The target was a DUF503 domain-containing protein.

Target sequence: MVVAVLELTLTFYAESLKDKRSVVKRVLSRARSEFNVSAAEVDELDNPGGAVVAFSSVGSDRRYLEGQIMKLEEFVDRLEIAEIVDAHRELLNL

Starting nanobody (VHH), numbered sequentially along the chain: QVQLVESGGGLVQAGGSLRLSCAASGITGRIVQRGWYRQAPGKERELVAGIYIGSGKIYYADSVKGRFTISRDNAKNTVYLQMNSLKPEDTAVYYCAANILGDKLKVYWGQGTQVTVSS

Modelled complex:
């Protein structure tokens, strides 16, 4: 089986840490509604202008999963909620 | 080591102007975002204005729109905050911030500069 991981480093404007949490929740919620992925904020929790979010999915077809995470990254970028400043992709054969 | 140094704070009468500066040094990555925050006594630190370095897109808090202008000088690694039509409500410690991407993203803060607006 194959596990795909996409890690995105985001920047955005939020008035406070509370408002940042709302921005990140919106990104994660929109991604989960369009893609069959698990999603969470995984780093920079105290950074009011940035976050690191990660997504994962599992399947049997490596090329399908590669395409899915590329489409997911493009989707997050097109939301215009945040700027993606770094992306990390990994596929694990288990 | 990354250092951010604010300057330009002080005491000013309501309706007056101040220009804050924030110079960055010791940068060991890519600056992706610069901003100004403020914190009044007993209140949470809040974003005032920001710039995405790549796109150049600018943000202002509603409370300062039309009165404050953020700008940058890339050659000096410096951002500015021009504050016009100052009000007593603008009294706070003003901090500059930089989000810098090295191996990972990290936010850096200056030490702060006091702005006091008197009636």
């Amino acid at each position: 089986m194959v596990v795909a991981v996409l890690e995105l480093t985001l920047t955005f404007y939020a008035e406070s840490l509370k408002d940042k949490r709302s921005v990140v929740k919106r990104v994660l919620s929109r991604a989960r509604s369009e893609f069959n992925v698990s999603a969470a904020e995984v780093d920079e929790l105290d950074n009011p202008g940035g976050a690191v979010v990660a997504f994962s999915s599992v399947g049997s077809d490596r090329r399908y999963l590669e395409g899915q995470i590329m489409k997911l990254e493009e989707f997050v970028d097109r939301l215009e909620i945040a700027e993606i400043v770094d992306a990390h992709r990994e596929l694990l054969n288990l | 080591q990354v250092q951010l140094v604010e300057s330009g704070g002080g005491l000013v009468q309501a309706g007056g102007s101040l220009r804050l500066s924030c110079a960055a040094s010791g940068i060991t990555g890519r600056i992706v975002q610069r901003g100004w925050y403020r914190q009044a006594p007993g209140k949470e630190r809040e974003l005032v204005a920001g710039i995405y370095i790549g796109s150049g897109k600018i943000y202002y808090a509603d409370s300062v729109k039309g009165r404050f202008t953020i700008s940058r000088d890339n050659a000096k690694n410096t951002v500015y905050l021009q504050m016009n039509s100052l009000k007593p409500e603008d009294t706070a410690v003003y901090y500059c911030a930089a989000n810098i991407l090295g191996d990972k993203l990290k936010v850096y803060w200056g030490q702060g500069t006091q702005v006091t607006v008197s009636s």

Every structure and every effect on binding described here was computed, not measured.

The first candidate introduced K104H, and what we saw was looser predicted binding. Lys104, in the binder's CDR3, had only grazed the target's Asp43, and histidine made similarly faint contact with Asp43 and Glu44. Binder Val32 gained packing against target Thr11, but that did not compensate. Giving up a full positive charge beside acidic side chains was a plausible cost. The starting design remained the template, the best design so far and the basis for the next replacement.

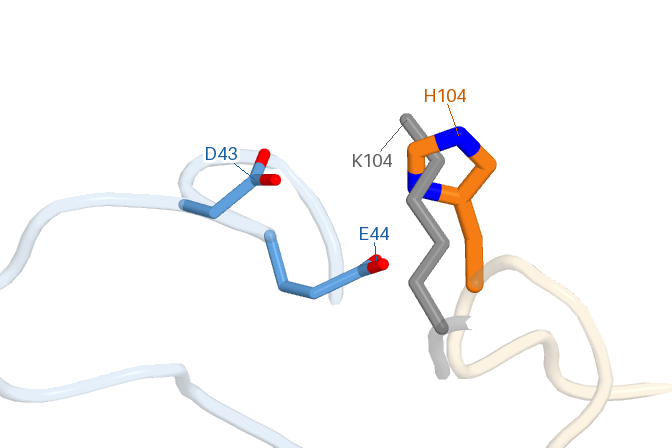
K104H beside target Asp43 and Glu44, with the old side chain in gray, the new one in orange and the target's residues in blue. The close-ups each come from a single predicted structure, whose polar contacts are dashed; some don't hold up in repeat predictions, and the text doesn't count them.

I51M was worth a look, because it did not move predicted binding. This CDR2 residue hydrogen-bonded to the target's Tyr13 through its backbone, and methionine kept that bond. A main-chain contact can survive a swap between hydrophobic side chains, which probably explained the tolerance. The template kept Ile51.

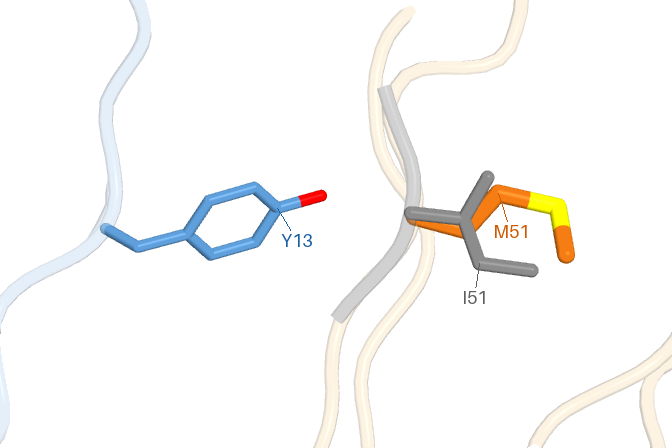
I51M with target Tyr13.

Predicted affinity for the target after K104P: reduced. The light contact between lysine and target Asp43 disappeared, and proline found no lasting partner. Proline both removes the charge and restricts the backbone, so either change could have hurt this part of CDR3. The replacement was dropped.

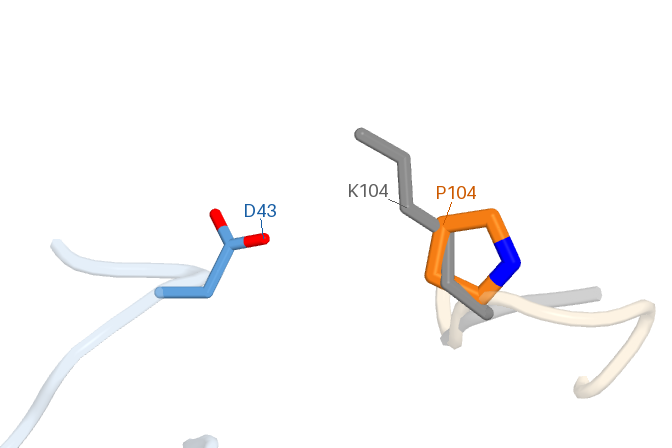
K104P with target Asp43.

With K104N, the modelled association of the binder with the target seemed to deteriorate. Asparagine also lost the brush with target Asp43 and put nothing in its place. Because it is polar and lacks proline's rigidity, the result pointed toward lost charge as the problem shared by histidine, proline and asparagine. Lys104 stayed in the template.

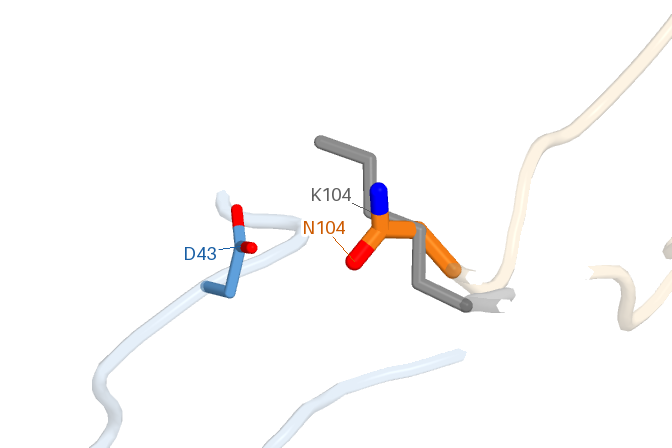
K104N with target Asp43.

My read on L105K: probably a large loss in predicted affinity. Leu105 in CDR3 had rested against the target's Thr9, Thr11, Glu44 and Gly50, whereas the lysine candidate could not be placed reliably on the target. Despite the nearby glutamate, this patch seemed to call for nonpolar packing, perhaps because a charged amine is costly to shield from water. Leucine was retained.

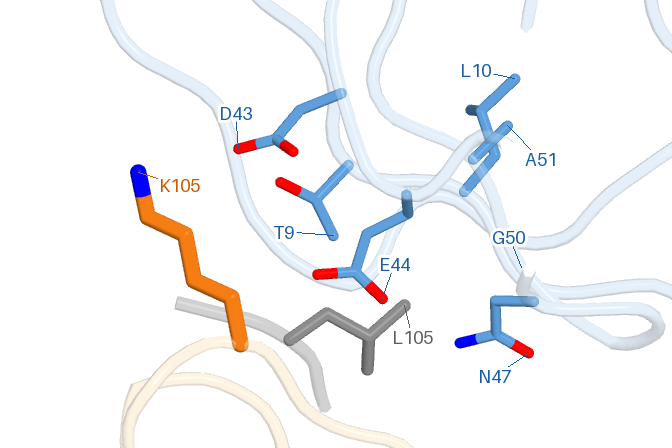
L105K overlaid on the template's pose, among target residues including Thr9, Asp43, Glu44 and Gly50.

When G50Y was introduced, what we saw was much looser predicted binding. The binder's Gly50, in CDR2, had been in marginal contact with target Tyr13. With tyrosine there, no dependable arrangement of the complex emerged. A large ring may have crowded the target loop around Tyr13, although there were no trustworthy new contacts to confirm it. The template kept its glycine.

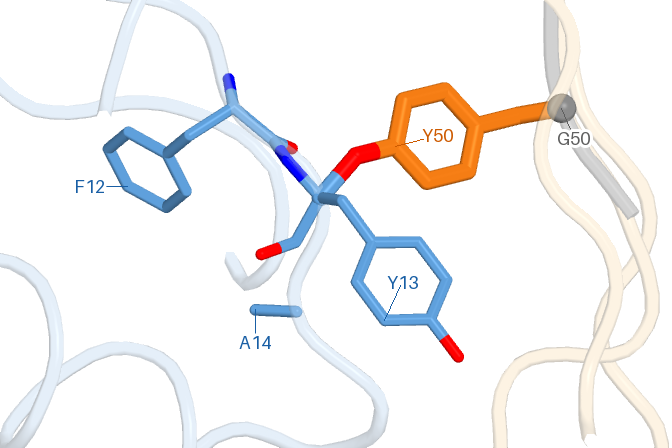
G50Y with target Phe12, Tyr13 and Ala14.

Y59G was worth a look, because it improved predicted binding to the target. Tyr59 in CDR2 had packed against target Tyr13 and hydrogen-bonded to Glu15, while glycine only skimmed Tyr13. The backbones of binder Tyr60 and Ala61, however, now formed hydrogen bonds to Tyr13. In exchange, binder Ile51 lost its backbone bond to that residue, binder Gln33 stopped packing against it, and binder Leu105 came away from target Thr11.

Removing the ring may have let the target's Tyr13 settle differently against the binder's main chain, an arrangement that apparently outweighed the lost contacts. This candidate became the template.

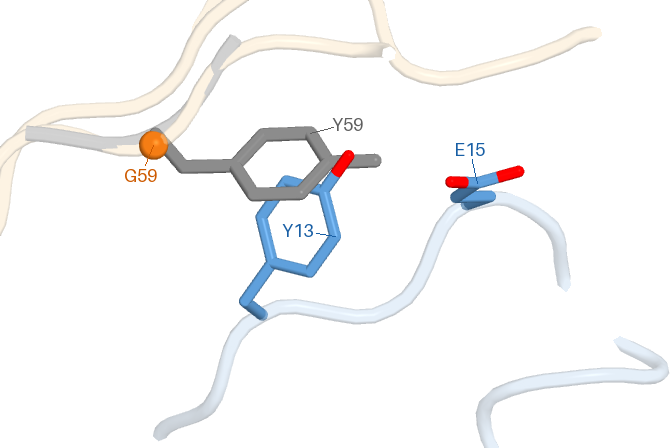
Y59G with target Tyr13 and Glu15.

Computed affinity after N99T: essentially unchanged. Asn99 in CDR3 had hydrogen-bonded to target Asn47, and threonine exchanged that bond for a glancing contact with Thr11. Binder Val32 gained packing against Thr11, while binder Gln33 gained a hydrogen bond to it and packing against target Tyr13. In the framework, Tyr37 lost target Pro48, and Leu47 lost its packing against target Ala14 and its backbone bond with Glu15. The gains and losses appeared to cancel, and Asn99 stayed.

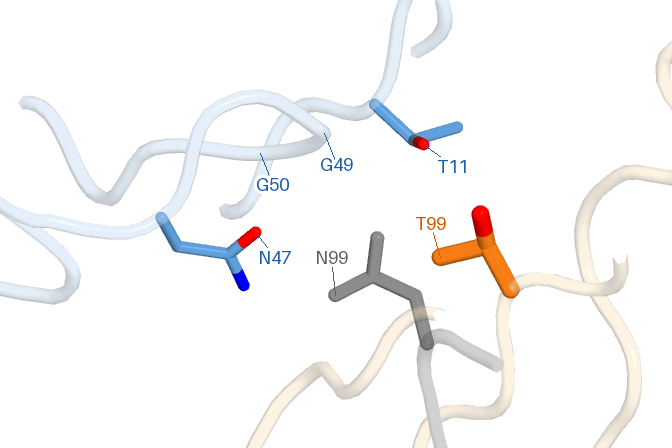
N99T with target Thr11, Asn47, Gly49 and Gly50.

With K106R, the predicted association seemed to hold. Lysine and arginine at this CDR3 position both lay at the edge of contact with target Glu44 and Asn47. The charge was conserved and the larger guanidinium group found no new partner, consistent with a peripheral role. The replacement was not carried forward.

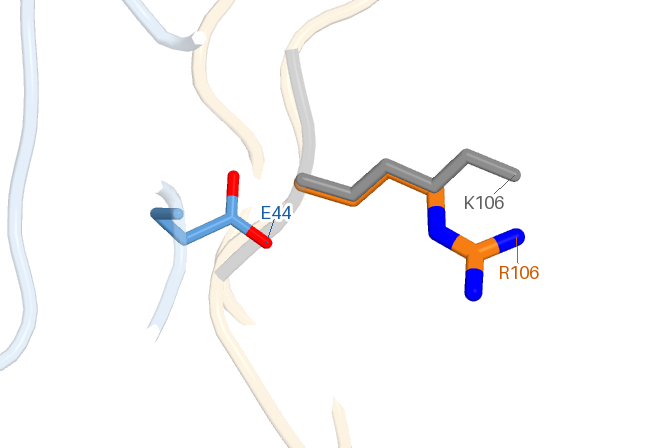
K106R with target Glu44.

My read on G59E: probably a large loss in modelled affinity. Gly59 had sat just within reach of target Tyr13, and the glutamate candidate had no convincing binding orientation. In this template, the new side chain might have disturbed the fit around Tyr13 or brought negative charge too near target Glu15, but the contacts could not establish a cause. Gly59 was kept.

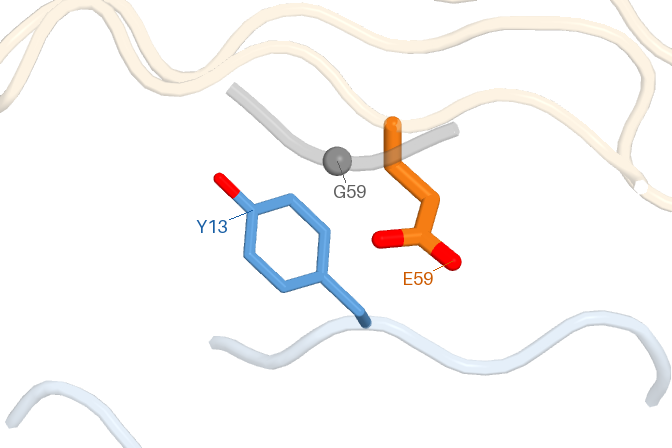
G59E with target Tyr13.

On introducing L105Y, we saw steady predicted binding. Leucine had packed against target Thr9, Glu44 and Gly50, and tyrosine kept only Thr9. Binder Val32 picked up target Thr11, and the backbone of binder Val107 bonded to Glu44. Hydrogen bonds were lost from binder Gln33 to the target's Phe12 backbone and from the binder's Ala61 backbone to Tyr13. Set beside L105K, this suggested that the site accepted another largely nonpolar side chain more readily than a charged one. The template did not change.

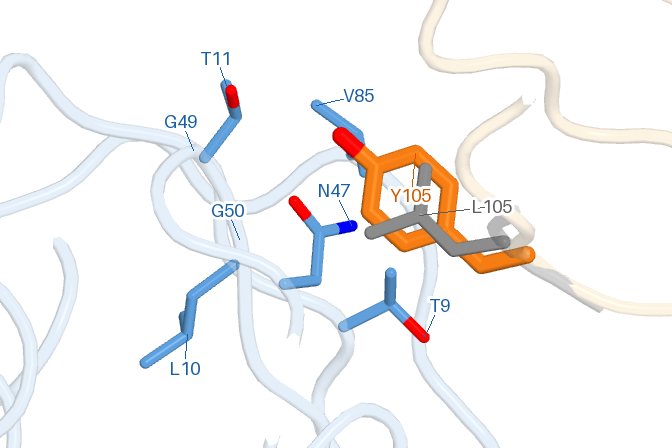
L105Y among target residues including Thr9, Thr11, Gly50 and Val85.

N99P was worth a look, because it severely impaired predicted binding. Where Asn99 had bonded to target Asn47, the proline candidate gave no reliable complex to inspect. Threonine had surrendered the same bond without an overall penalty, so its loss alone was an unlikely explanation. More probably, proline's constrained ring and missing amide hydrogen distorted the base of CDR3. The replacement was discarded.

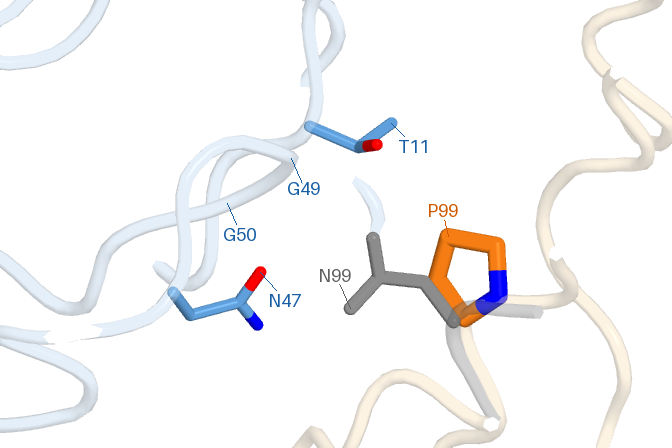
N99P with target Thr11, Asn47, Gly49 and Gly50.

Expected affinity after S55T: about the same. Ser55 in CDR2 had hydrogen-bonded to target Glu83, whereas threonine, despite keeping a hydroxyl, made only slight contact. That bond seemed to contribute little, as often happens when water can satisfy both partners. Serine remained in the template.

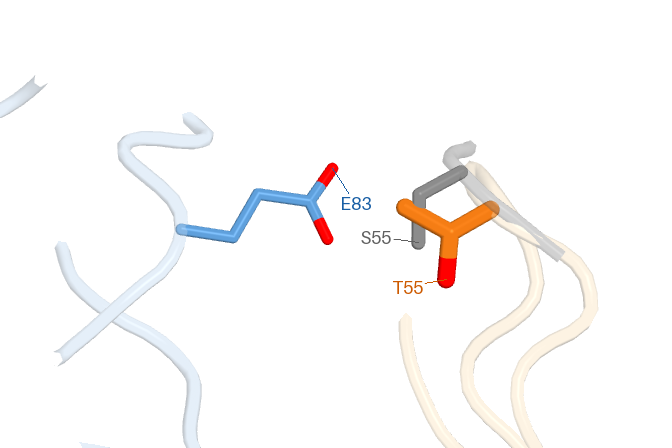
S55T with target Glu83.

With K104R, the modelled association seemed to improve. Lysine had grazed target Asp43, and arginine showed no persistent target contact in this candidate. Elsewhere, target Thr11 gained packing from binder Val32 and lost it from binder Tyr52. These contacts did not clearly explain the gain. Arginine did preserve the positive charge that histidine, proline and asparagine had given up, and its longer reach may have suited the acidic patch at target Asp43 and Glu44. K104R joined Y59G in the template.

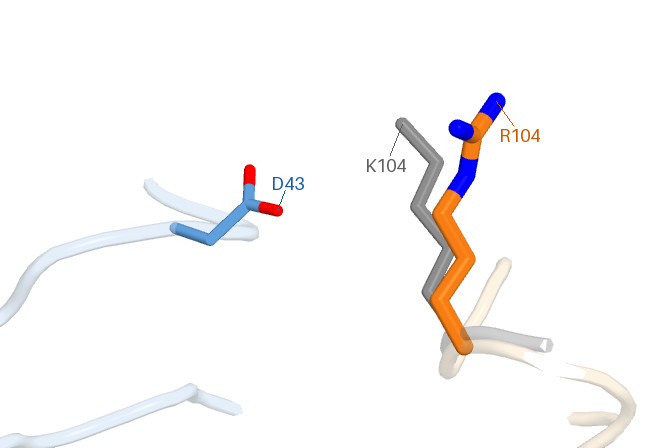
K104R with target Asp43.

My read on Y52M: probably a gain in predicted affinity. In the template, Tyr52 of CDR2 had packed against target Phe12 and Tyr13 and hydrogen-bonded to their backbone. Methionine lost those bonds but spread its packing across Thr11, Phe12, Tyr13 and Glu83. Binder Gln33 also gained a hydrogen bond to the backbone of target Gly49. A flexible nonpolar chain may have followed this surface better than a rigid ring. The template now carried Y52M as well.

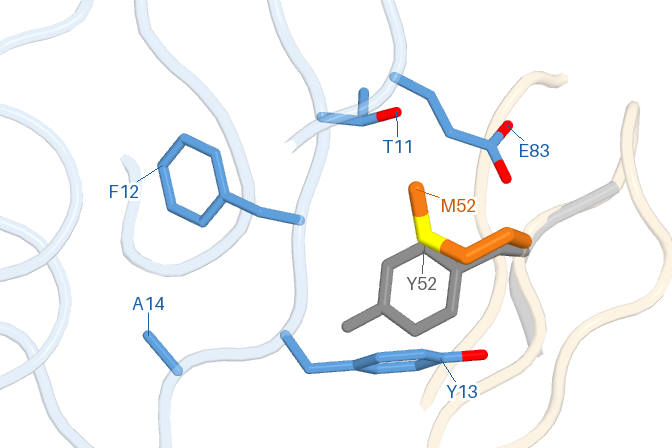
Y52M with target Thr11, Phe12, Tyr13, Ala14 and Glu83.

When G50K went in, we saw looser predicted binding. The binder's Gly50 had no stable target contact in this template, while lysine bonded to the backbone of target Phe12 and lay against Tyr13. The added contacts therefore did not account for the result. Together with G50Y, it suggested that filling this space carried a cost, perhaps compounded here by partly burying a charge. Glycine stayed.

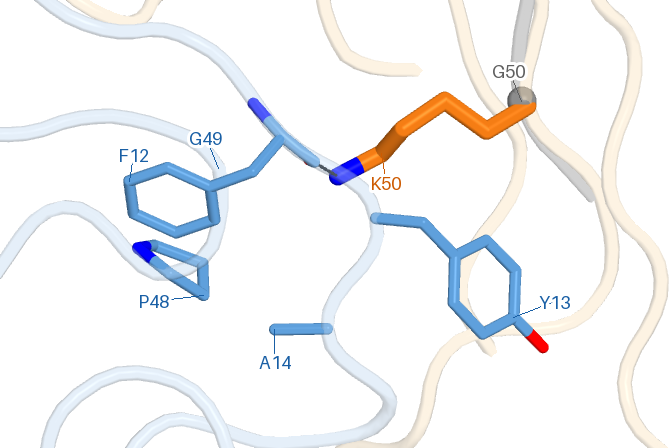
G50K with target Phe12, Tyr13, Ala14, Pro48 and Gly49.

L101G was worth a look, because it impaired computed binding. Leu101 in CDR3 had covered Val85 and Asp86 on a target strand, and glycine held on to neither. Lost hydrophobic packing was the simplest reading, possibly with a more mobile loop adding to the cost. Unlike Y59G, this removal of a side chain brought no compensating contacts, and Leu101 was retained.

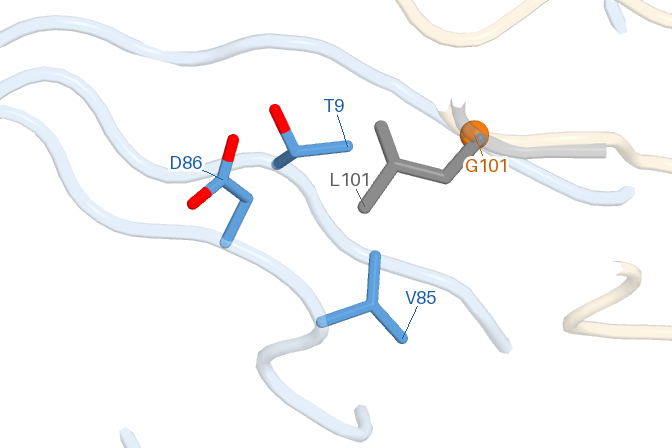
L101G with target Thr9, Val85 and Asp86.

Predicted affinity after G59E, this time on the template carrying K104R and Y52M: about unchanged. Glutamate packed against target Tyr13, which glycine had only skimmed, and binder Ile51 regained its backbone bond to that residue. Binder Gln33 lost its bond and packing with target Gly49, while an unfavorable approach between binder Asp62 and target Glu15 disappeared. These changes may have balanced out.

The same replacement had been very damaging earlier, so its effect appeared to depend on the surrounding sequence, though neither K104R nor Y52M could be singled out as the reason. The template kept Gly59.

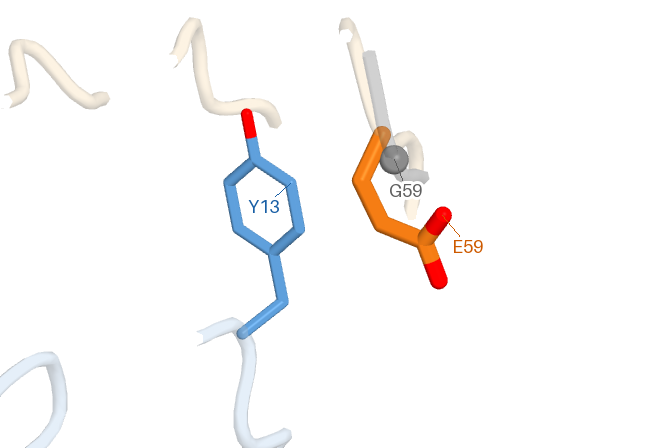
G59E in close-up with target Tyr13.

The best design overall combined Y52M, Y59G and K104R. It was predicted to bind far better than the starting nanobody, and its interface was modelled with confidence. In that final model, binder Arg104 formed salt bridges with target Asp43 and Glu44. This supported the charge explanation, with the caveat that the bridges had not been evident when the replacement was first assessed.

Final sequence: QVQLVESGGGLVQAGGSLRLSCAASGITGRIVQRGWYRQAPGKERELVAGIMIGSGKIGYADSVKGRFTISRDNAKNTVYLQMNSLKPEDTAVYYCAANILGDRLKVYWGQGTQVTVSS

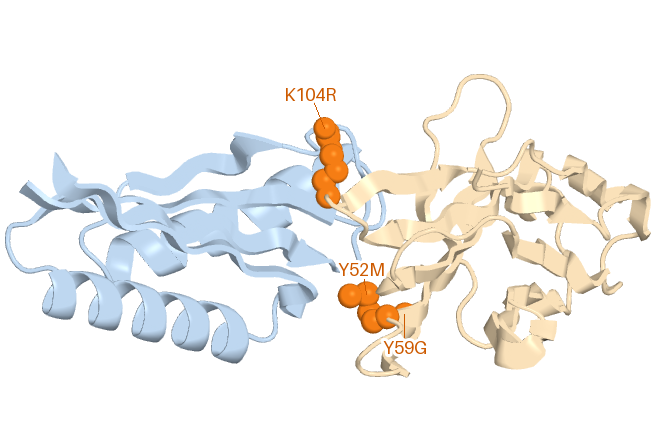
The whole final complex, with the target in pale blue, the binder in pale orange and the side chains that differ from the start as orange spheres.

Taken together, the predictions favored a binder that laid nonpolar side chains along the target's strands and left room around its Tyr13 loop. In CDR2, that meant a flexible methionine at position 52, spanning target Thr11 through Tyr13 and Glu83, with glycine at positions 50 and 59. In CDR3, it meant leucine at 101 against target Val85 and Asp86, leucine or tyrosine at 105 against target Thr9, and a positive charge at 104, preferably arginine, facing target Asp43 and Glu44.

Other contacts supported the final interface but were never tested by replacement. In CDR1, Arg30 bonded to the backbone of target Val85, Val32 packed against Thr11 and Val85, and Gln33 bonded to the backbones of Phe12 and Gly49. Binder Val107 lay against target Asn47. From the framework, Leu47 held the target's Tyr13 to Glu15 stretch, while Tyr37 and Trp109 met its Pro48.

The predictions tolerated modest replacements at binder positions 51, 55, 99 and 106 without rewarding them. They argued against bulky side chains at 50, proline at 99, stripping the side chain from 101, giving up the charge at 104 and placing lysine at 105. Glutamate at 59 was neutral at best and highly unfavorable in one template, leaving glycine the safer predicted choice.